Mutations in a minibinder against a Dorea acetyltransferase

The binder covers a stretch of β-sheet, its adjoining loops and one side of a helix on the ribosomal-protein-alanine N-acetyltransferase from Dorea. This surface mixes exposed hydrophobic side chains with charged ones, most of them acidic.

Target sequence: MKQQIEVRIFDPQDVLGATNQSVSEILAIEKCTFPDPWSSGSIEEALKAPGYRNTGAWIEGKLAGYLFCSYVLDETEIVKIAVAPKFQRRGIATALMNEFTEWCKASGIHRWMLDVRAGNDCAAALYRSFGFTEDGVRKNYYTDPVEDAVLMSRQIP

Starting minibinder, 87 residues: HEGRAAALAIYRTLRRNRKDAKKQYEALQVFHELLPEEFEEFEEAVGVEFDFGAEVEDDDLVDDDAIQEFFLRRFGIDDNDPYPPFH

A model of the two together, with the target as the first chain:
Amino acid sequence: MKQQIEVRIFDPQDVLGATNQSVSEILAIEKCTFPDPWSSGSIEEALKAPGYRNTGAWIEGKLAGYLFCSYVLDETEIVKIAVAPKFQRRGIATALMNEFTEWCKASGIHRWMLDVRAGNDCAAALYRSFGFTEDGVRKNYYTDPVEDAVLMSRQIP
Amino acid sequence: HEGRAAALAIYRTLRRNRKDAKKQYEALQVFHELLPEEFEEFEEAVGVEFDFGAEVEDDDLVDDDAIQEFFLRRFGIDDNDPYPPFH
Repeated sequence: MKQQIEVRIFDPQDVLGATNQSVSEILAIEKCTFPDPWSSGSIEEALKAPGYRNTGAWIEGKLAGYLFCSYVLDETEIVKIAVAPKFQRRGIATALMNEFTEWCKASGIHRWMLDVRAGNDCAAALYRSFGFTEDGVRKNYYTDPVEDAVLMSRQIP
Repeated sequence: HEGRAAALAIYRTLRRNRKDAKKQYEALQVFHELLPEEFEEFEEAVGVEFDFGAEVEDDDLVDDDAIQEFFLRRFGIDDNDPYPPFH
């Protein structure tokens, strides 16, 4: 039996009070998922930033994951994708990427880009399944711990 | 500072398209739309009053060094910044 995953944009009007709940929910996932979580200030900035498109994935009204991206002209960069540990291996990341892909195609975005920690084989495999290929390496790009980034992109005619 | 996230996206687009005057001009129009006050500062720094209604020619290309200097000075952004502050 498949659980229903609802993917939708974080409502900018939630900034007027209800966004404090979204910031808190994202922060909770960050803290239990990453050794270097975003701060509440960084999350709030990303939710408010012009030129960003931020989506969440909900199961039974509970936030299970999110995808933050920026876009300029026909190019986009995935800034962050995360799935809460308790919701992992339920297709949340795939659902977020499917929605992102459909938006890119509908919006005429021809070049999709991201950076990923060199040791994150699971994320890299996911991105390859969505047609991303490796473009290069940025040495010592990440901190806490220090690690290279692999640059990945997909271009659509 | 407010606007840094948007500025980073704009900067990376400008850098990727630094040899294409038409794409650079289009990215600068996005800069103007998203961060109008900061764009006014940019116009002063590079000494150009941009007319986005005009045809763009190859020799209209804004000096890439001037772009890098402005974004570093105004936003603290260079080519080595990951999508901070989000890590």

The binder meets the target through its first two helices and a loop near its C-terminus. All the complexes here are computed models, so both contacts and binding outcomes are predictions rather than measurements. Each candidate is made from, and compared with, the best design so far, called the baseline.

1. With L34H, affinity for the target will probably increase. The helix 2 leucine rests against target Pro50, and histidine does the same. A flat ring may suit the proline better, although the contacts do not settle this. Elsewhere, binder Pro84 gains target Val79, while binder Val30 leaves target Leu73. This candidate becomes the baseline.

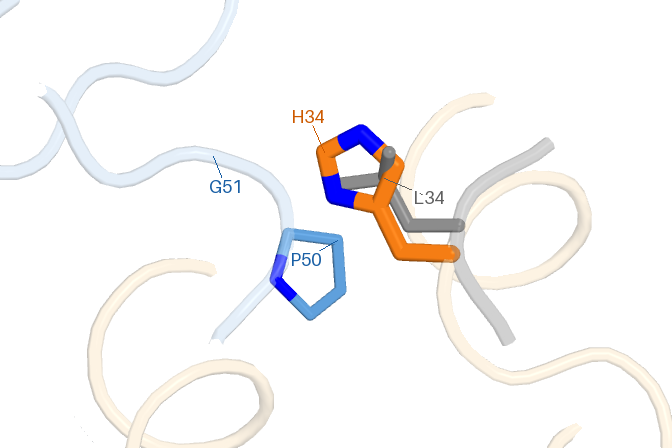
L34H beside target Pro50 and Gly51, with the old side chain gray, the new one orange and target residues blue. Here and below, any dashes link polar atoms that lie close in one sampled model; some don't hold up in repeat predictions, and the text doesn't count them.

2. Carrying R4K, the binder is essentially unchanged in predicted binding. This helix 1 position hydrogen-bonds to target Glu45 through its backbone, which lysine offers just as arginine does. Binder Pro84 slips off target Val79 at no evident cost. The baseline keeps Arg4.

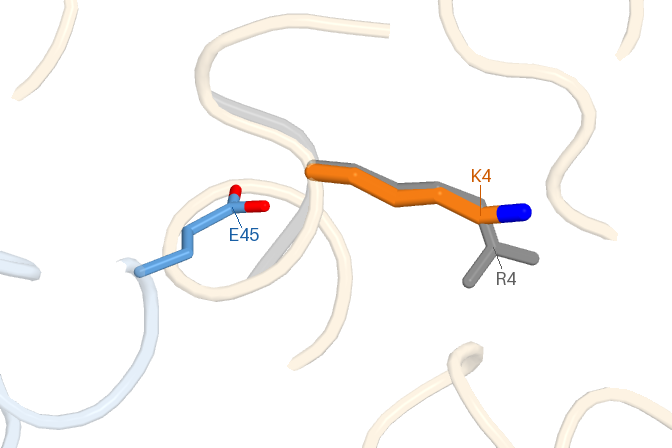
R4K beside target Glu45.

3. With K23G in place, the binder is predicted to underperform the baseline. Lys23, in helix 2, forms a salt bridge with target Asp74, whereas glycine only grazes target Leu73. The lost charge pair is a likely cause, and glycine's flexibility may also destabilize the helix. Lysine stays.

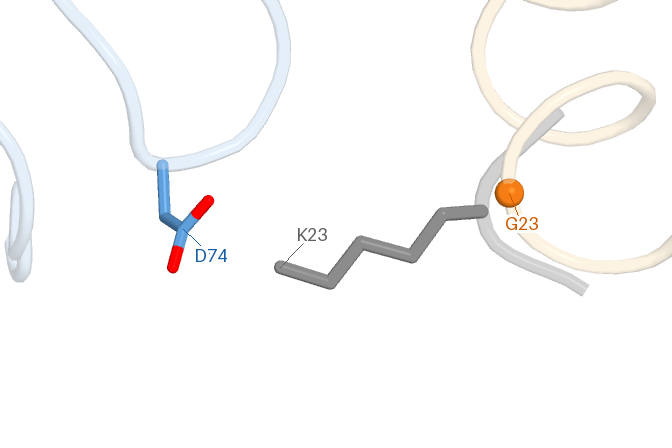
K23G beside target Asp74.

4. With Y83M, the modelled binder engages the target about as well as the baseline does. In the binder's loop, Tyr83 lies against target Glu77 and Val79 and makes a backbone hydrogen bond to target Tyr141. Methionine holds no lasting contact, which suggests that those interactions add little overall. The mutation is not kept.

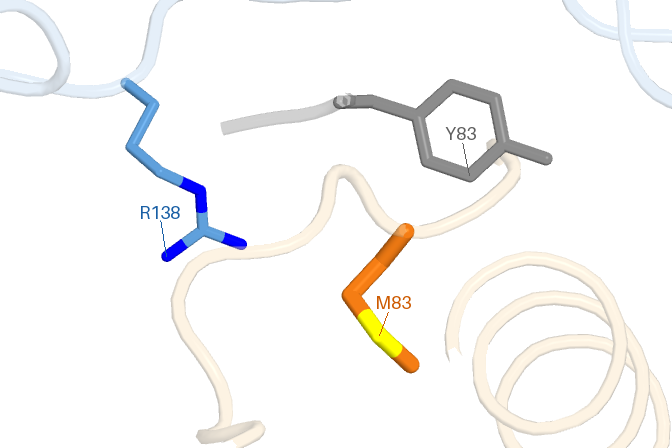
Y83M near target Arg138, with the old binder superposed on the new pose.

5. In the A9W candidate, the binder's predicted hold is far weaker. Ala9, in helix 1, just brushes target Ser70 and Val72. Tryptophan presses against both, as well as target Pro50, Gly51 and Tyr52, and hydrogen-bonds to the Pro50 backbone. However, binder Ala5 loses its hydrogen bond to target Tyr52, and binder Arg12 its packing against target Glu77. The bulky ring probably keeps the helix from seating, and it is dropped.

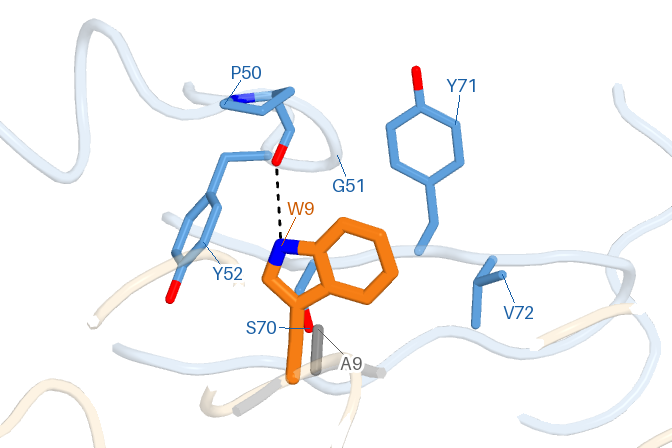
A9W among target Pro50, Gly51, Tyr52, Ser70, Tyr71 and Val72.

6. Judged against the baseline, the Y83N candidate's computed hold is neither firmer nor looser. Of the loop tyrosine's partners, the smaller, polar asparagine retains target Val79 and gives up Glu77 and Tyr141. Again the aromatic ring seems dispensable, and the baseline stands.

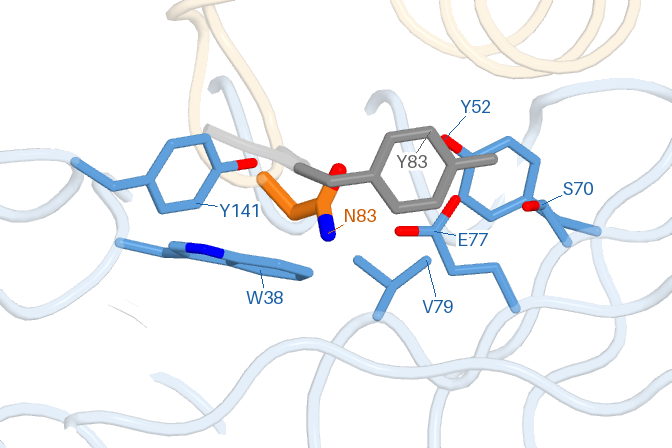
Y83N with target residues including Glu77, Val79 and Tyr141.

7. With R12I+H87Y, affinity is expected to decrease. Arg12, in helix 1, forms salt bridges with target Glu77 and Asp115 and a hydrogen bond with target Tyr141, despite the like charge of target Arg138 nearby. Isoleucine keeps none of these, and the bridges from binder Arg16 to target Glu77 and binder Lys23 to target Asp74 also go. The binder's terminal residue 87 has no stable partner before or after, so R12I is the likelier cause, though it is not tested alone. Neither mutation is kept.

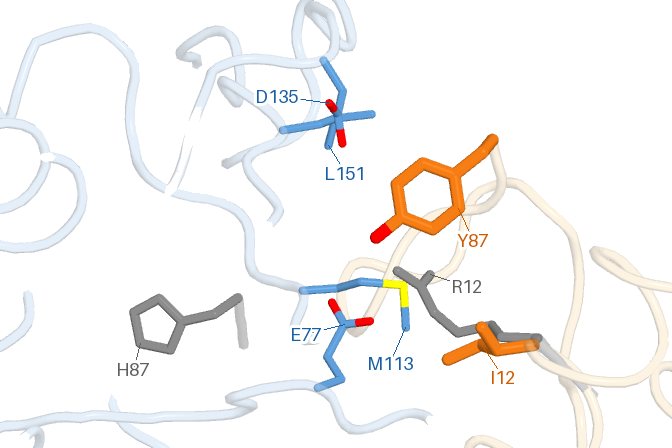
R12I+H87Y with target Glu77, Met113, Asp135 and Leu151, the old binder superposed on the new pose.

8. Carrying E26L, the binder is predicted to bind much as the baseline does. Both side chains lean from helix 2 onto target Leu73. Leucine looks the more natural partner, but glutamate's methylene groups may already supply what this contact needs. Glu26 remains.

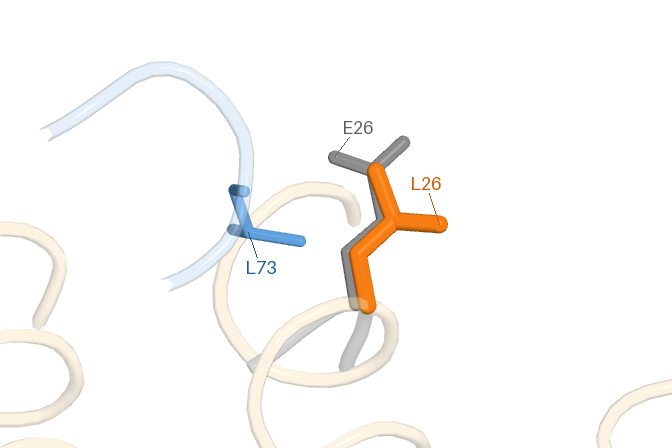
E26L beside target Leu73.

9. With R16A+N17M in place, the modelled binder falls far short of the baseline. Arg16, in helix 1, bridges target Glu75 and Glu77 and lies against target Met113, and alanine loses all of that. Binder Asn17 only skims target Glu75, while methionine reaches target Leu73. Binder Lys23 also parts from target Asp74. Removing a positive charge from this acidic patch plausibly explains the drop, but the two mutations cannot be separated. Both are discarded.

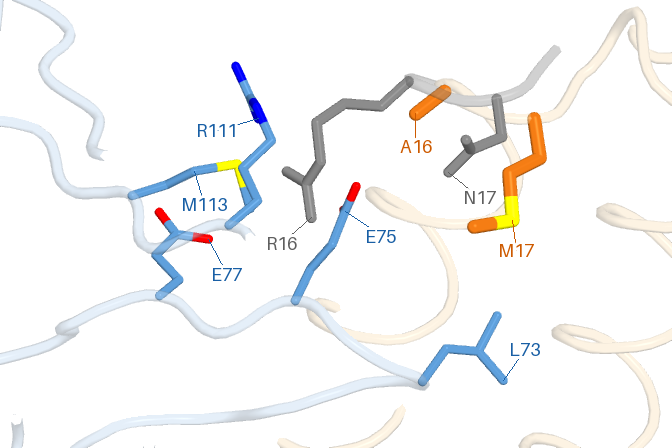
R16A+N17M with target Leu73, Glu75, Glu77, Arg111 and Met113.

10. With P82R+H87R, the target is predicted to be engaged as well as by the baseline. In the binder's loop, Arg82 keeps proline's contact with target Tyr141, adds target Tyr142 and pairs with target Asp36. It also approaches target Arg117, where repulsion may offset those gains. Binder residue 87, previously free, only flicks past target Trp38, Ser39 and Ser42. Neither mutation carries forward.

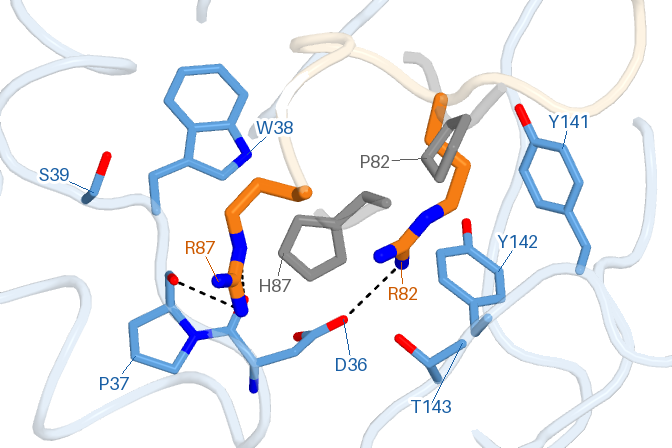
P82R+H87R with target Asp36, Trp38, Ser39, Tyr141 and Tyr142, the old binder superposed on the new pose.

11. In the Y83I candidate, the computed hold is about the same. The branched isoleucine gives up tyrosine's contacts with target Glu77, Val79 and Tyr141 and settles on nothing else. As with methionine and asparagine, this loop position appears tolerant. The baseline keeps tyrosine.

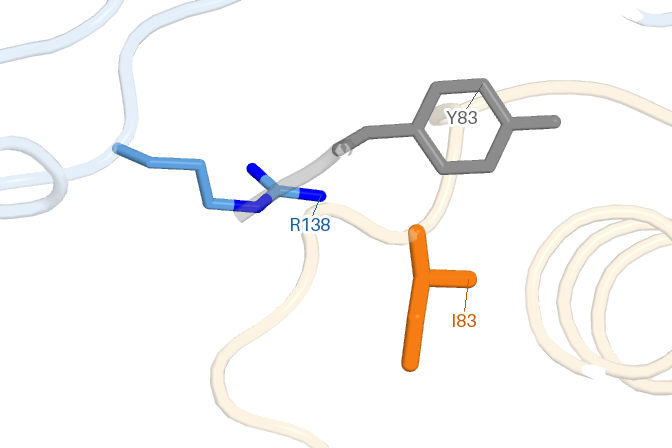
Y83I near target Arg138, with the old binder superposed on the new pose.

12. Against the baseline, the A9P candidate's predicted hold is firmer. Where alanine hardly reaches the target, proline sits against its Tyr52 and Ser70. New hydrogen bonds link binder Thr13 to target Glu75 and the backbone of binder Asp79 to target Arg138. Proline usually strains a helix, but here its compact ring may fill the space without tryptophan's crowding. A9P joins L34H in the baseline.

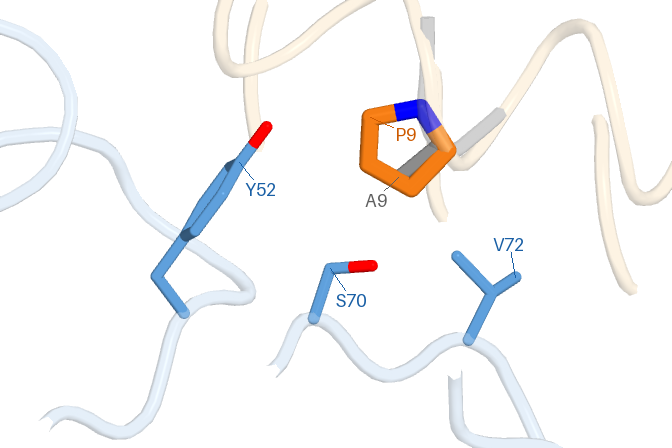
A9P with target Tyr52, Ser70 and Val72.

13. With P9I+D81Y, affinity is expected to fall sharply. Isoleucine adds target Gly51 and Val72 to proline's contacts, yet binder Thr13 loses target Glu75 and binder Lys23 loses target Asp74. Binder loop residue 81 only grazes target Tyr141 in either form. The resemblance to A9W suggests crowding under helix 1, although D81Y may contribute. The baseline stands.

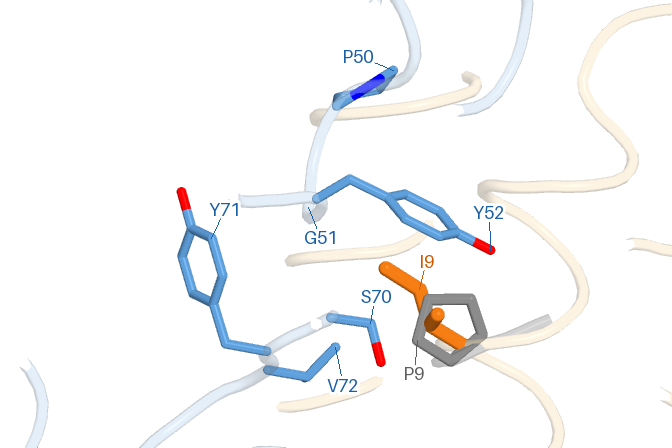
P9I among target Pro50, Gly51, Tyr52, Ser70, Tyr71 and Val72.

14. Carrying N17H+D81T, the binder improves in predicted binding. In helix 1, histidine turns asparagine's glancing contact with target Glu75 into packing and a hydrogen bond. Binder Thr81, like the aspartate, scarcely meets target Tyr141. Binder Arg4 gains a backbone hydrogen bond to target Glu45 and binder Pro84 reaches target Ser42, while the bonds from binder Thr13 and Asp79 lapse. His17 offers the more visible explanation, but the credit belongs to the pair, and both enter the baseline.

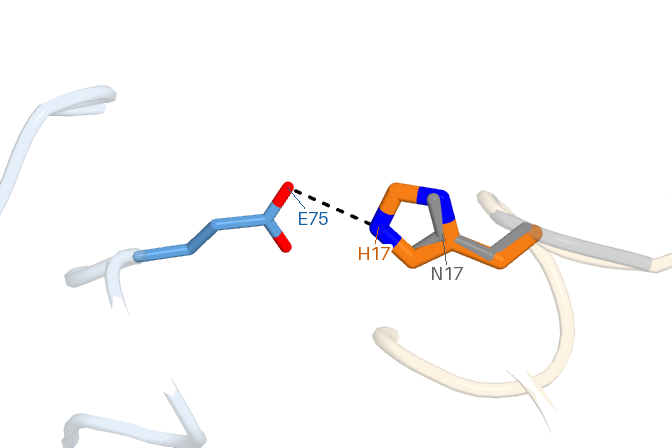
N17H beside target Glu75.

15. With A5L in place, the binder is predicted to match the baseline. Early in helix 1, leucine keeps alanine's packing against target Glu45 and Tyr52 and adds target Ala46. The backbone bond to Tyr52 survives, but those from binder residues 4 and 5 to Glu45 do not, and binder Pro84 and Phe86 leave target Ser42. Gains and losses may cancel. Ala5 stays.

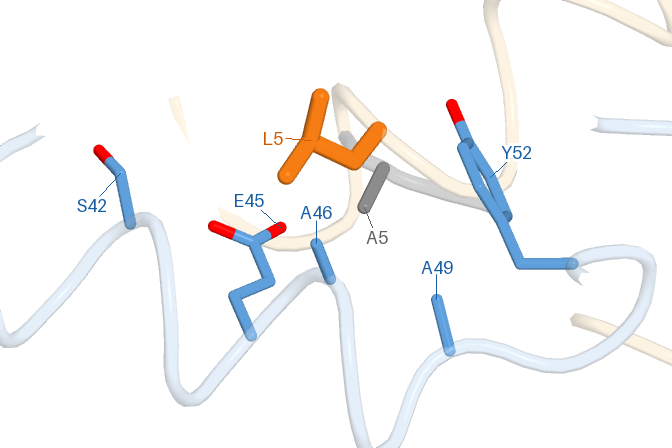
A5L with target Ser42, Glu45, Ala46, Ala49 and Tyr52.

16. With H17R+H87W, the modelled binder engages the target about as well as the baseline does. Binder Arg17 trades histidine's bond to target Glu75 for a salt bridge with target Asp74, which binder Lys23 gives up. The previously unengaged terminal residue, now Trp87, rests on target Ser42 and Glu45, while binder Phe86 leaves Ser42. Both look like exchanges of partners, and neither is kept.

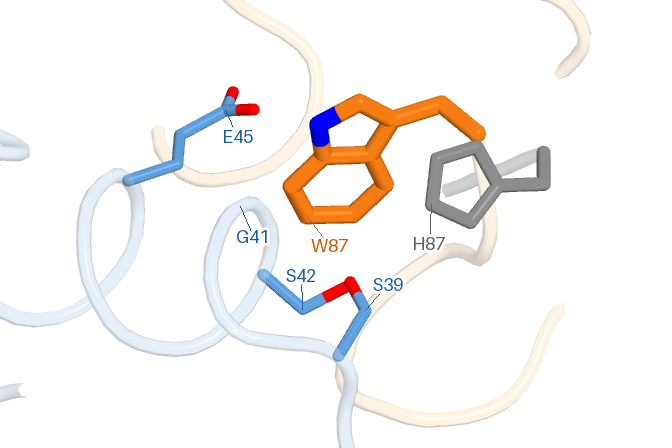
H87W with target Ser39, Gly41, Ser42 and Glu45.

The best design overall is candidate 14, which carries L34H+A9P+N17H+D81T. It is predicted to bind far better than the start, and its interface is modelled with confidence.

Final sequence: HEGRAAALPIYRTLRRHRKDAKKQYEALQVFHEHLPEEFEEFEEAVGVEFDFGAEVEDDDLVDDDAIQEFFLRRFGIDDNTPYPPFH

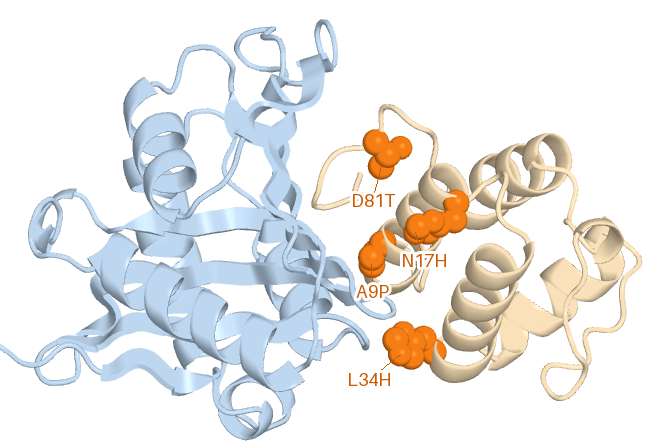
The final complex, with the target pale blue, the binder pale orange and side chains that differ from the start as orange spheres.

For this target, the predictions favor positive and hydrogen-bonding side chains facing the acidic patch. Binder Arg12 and Arg16 pair with target Glu75, Glu77 and Asp115, and binder His17 bonds to Glu75, though the evidence for each comes from paired mutations. Target Asp74 also seems to want a positive partner, supplied here by binder Lys23.

Where helix 1 crosses target Tyr52 and Ser70, the models prefer a compact residue at binder position 9, with proline ahead of alanine. Against target Pro50, they prefer histidine to leucine at binder position 34. Binder positions 4, 5, 26, 82 and 83 tolerate the replacements tried, and position 87 appears permissive too. The things to avoid are stripping positive charge from opposite the acidic patch and putting bulk at position 9, where extra contacts come with much weaker predicted binding.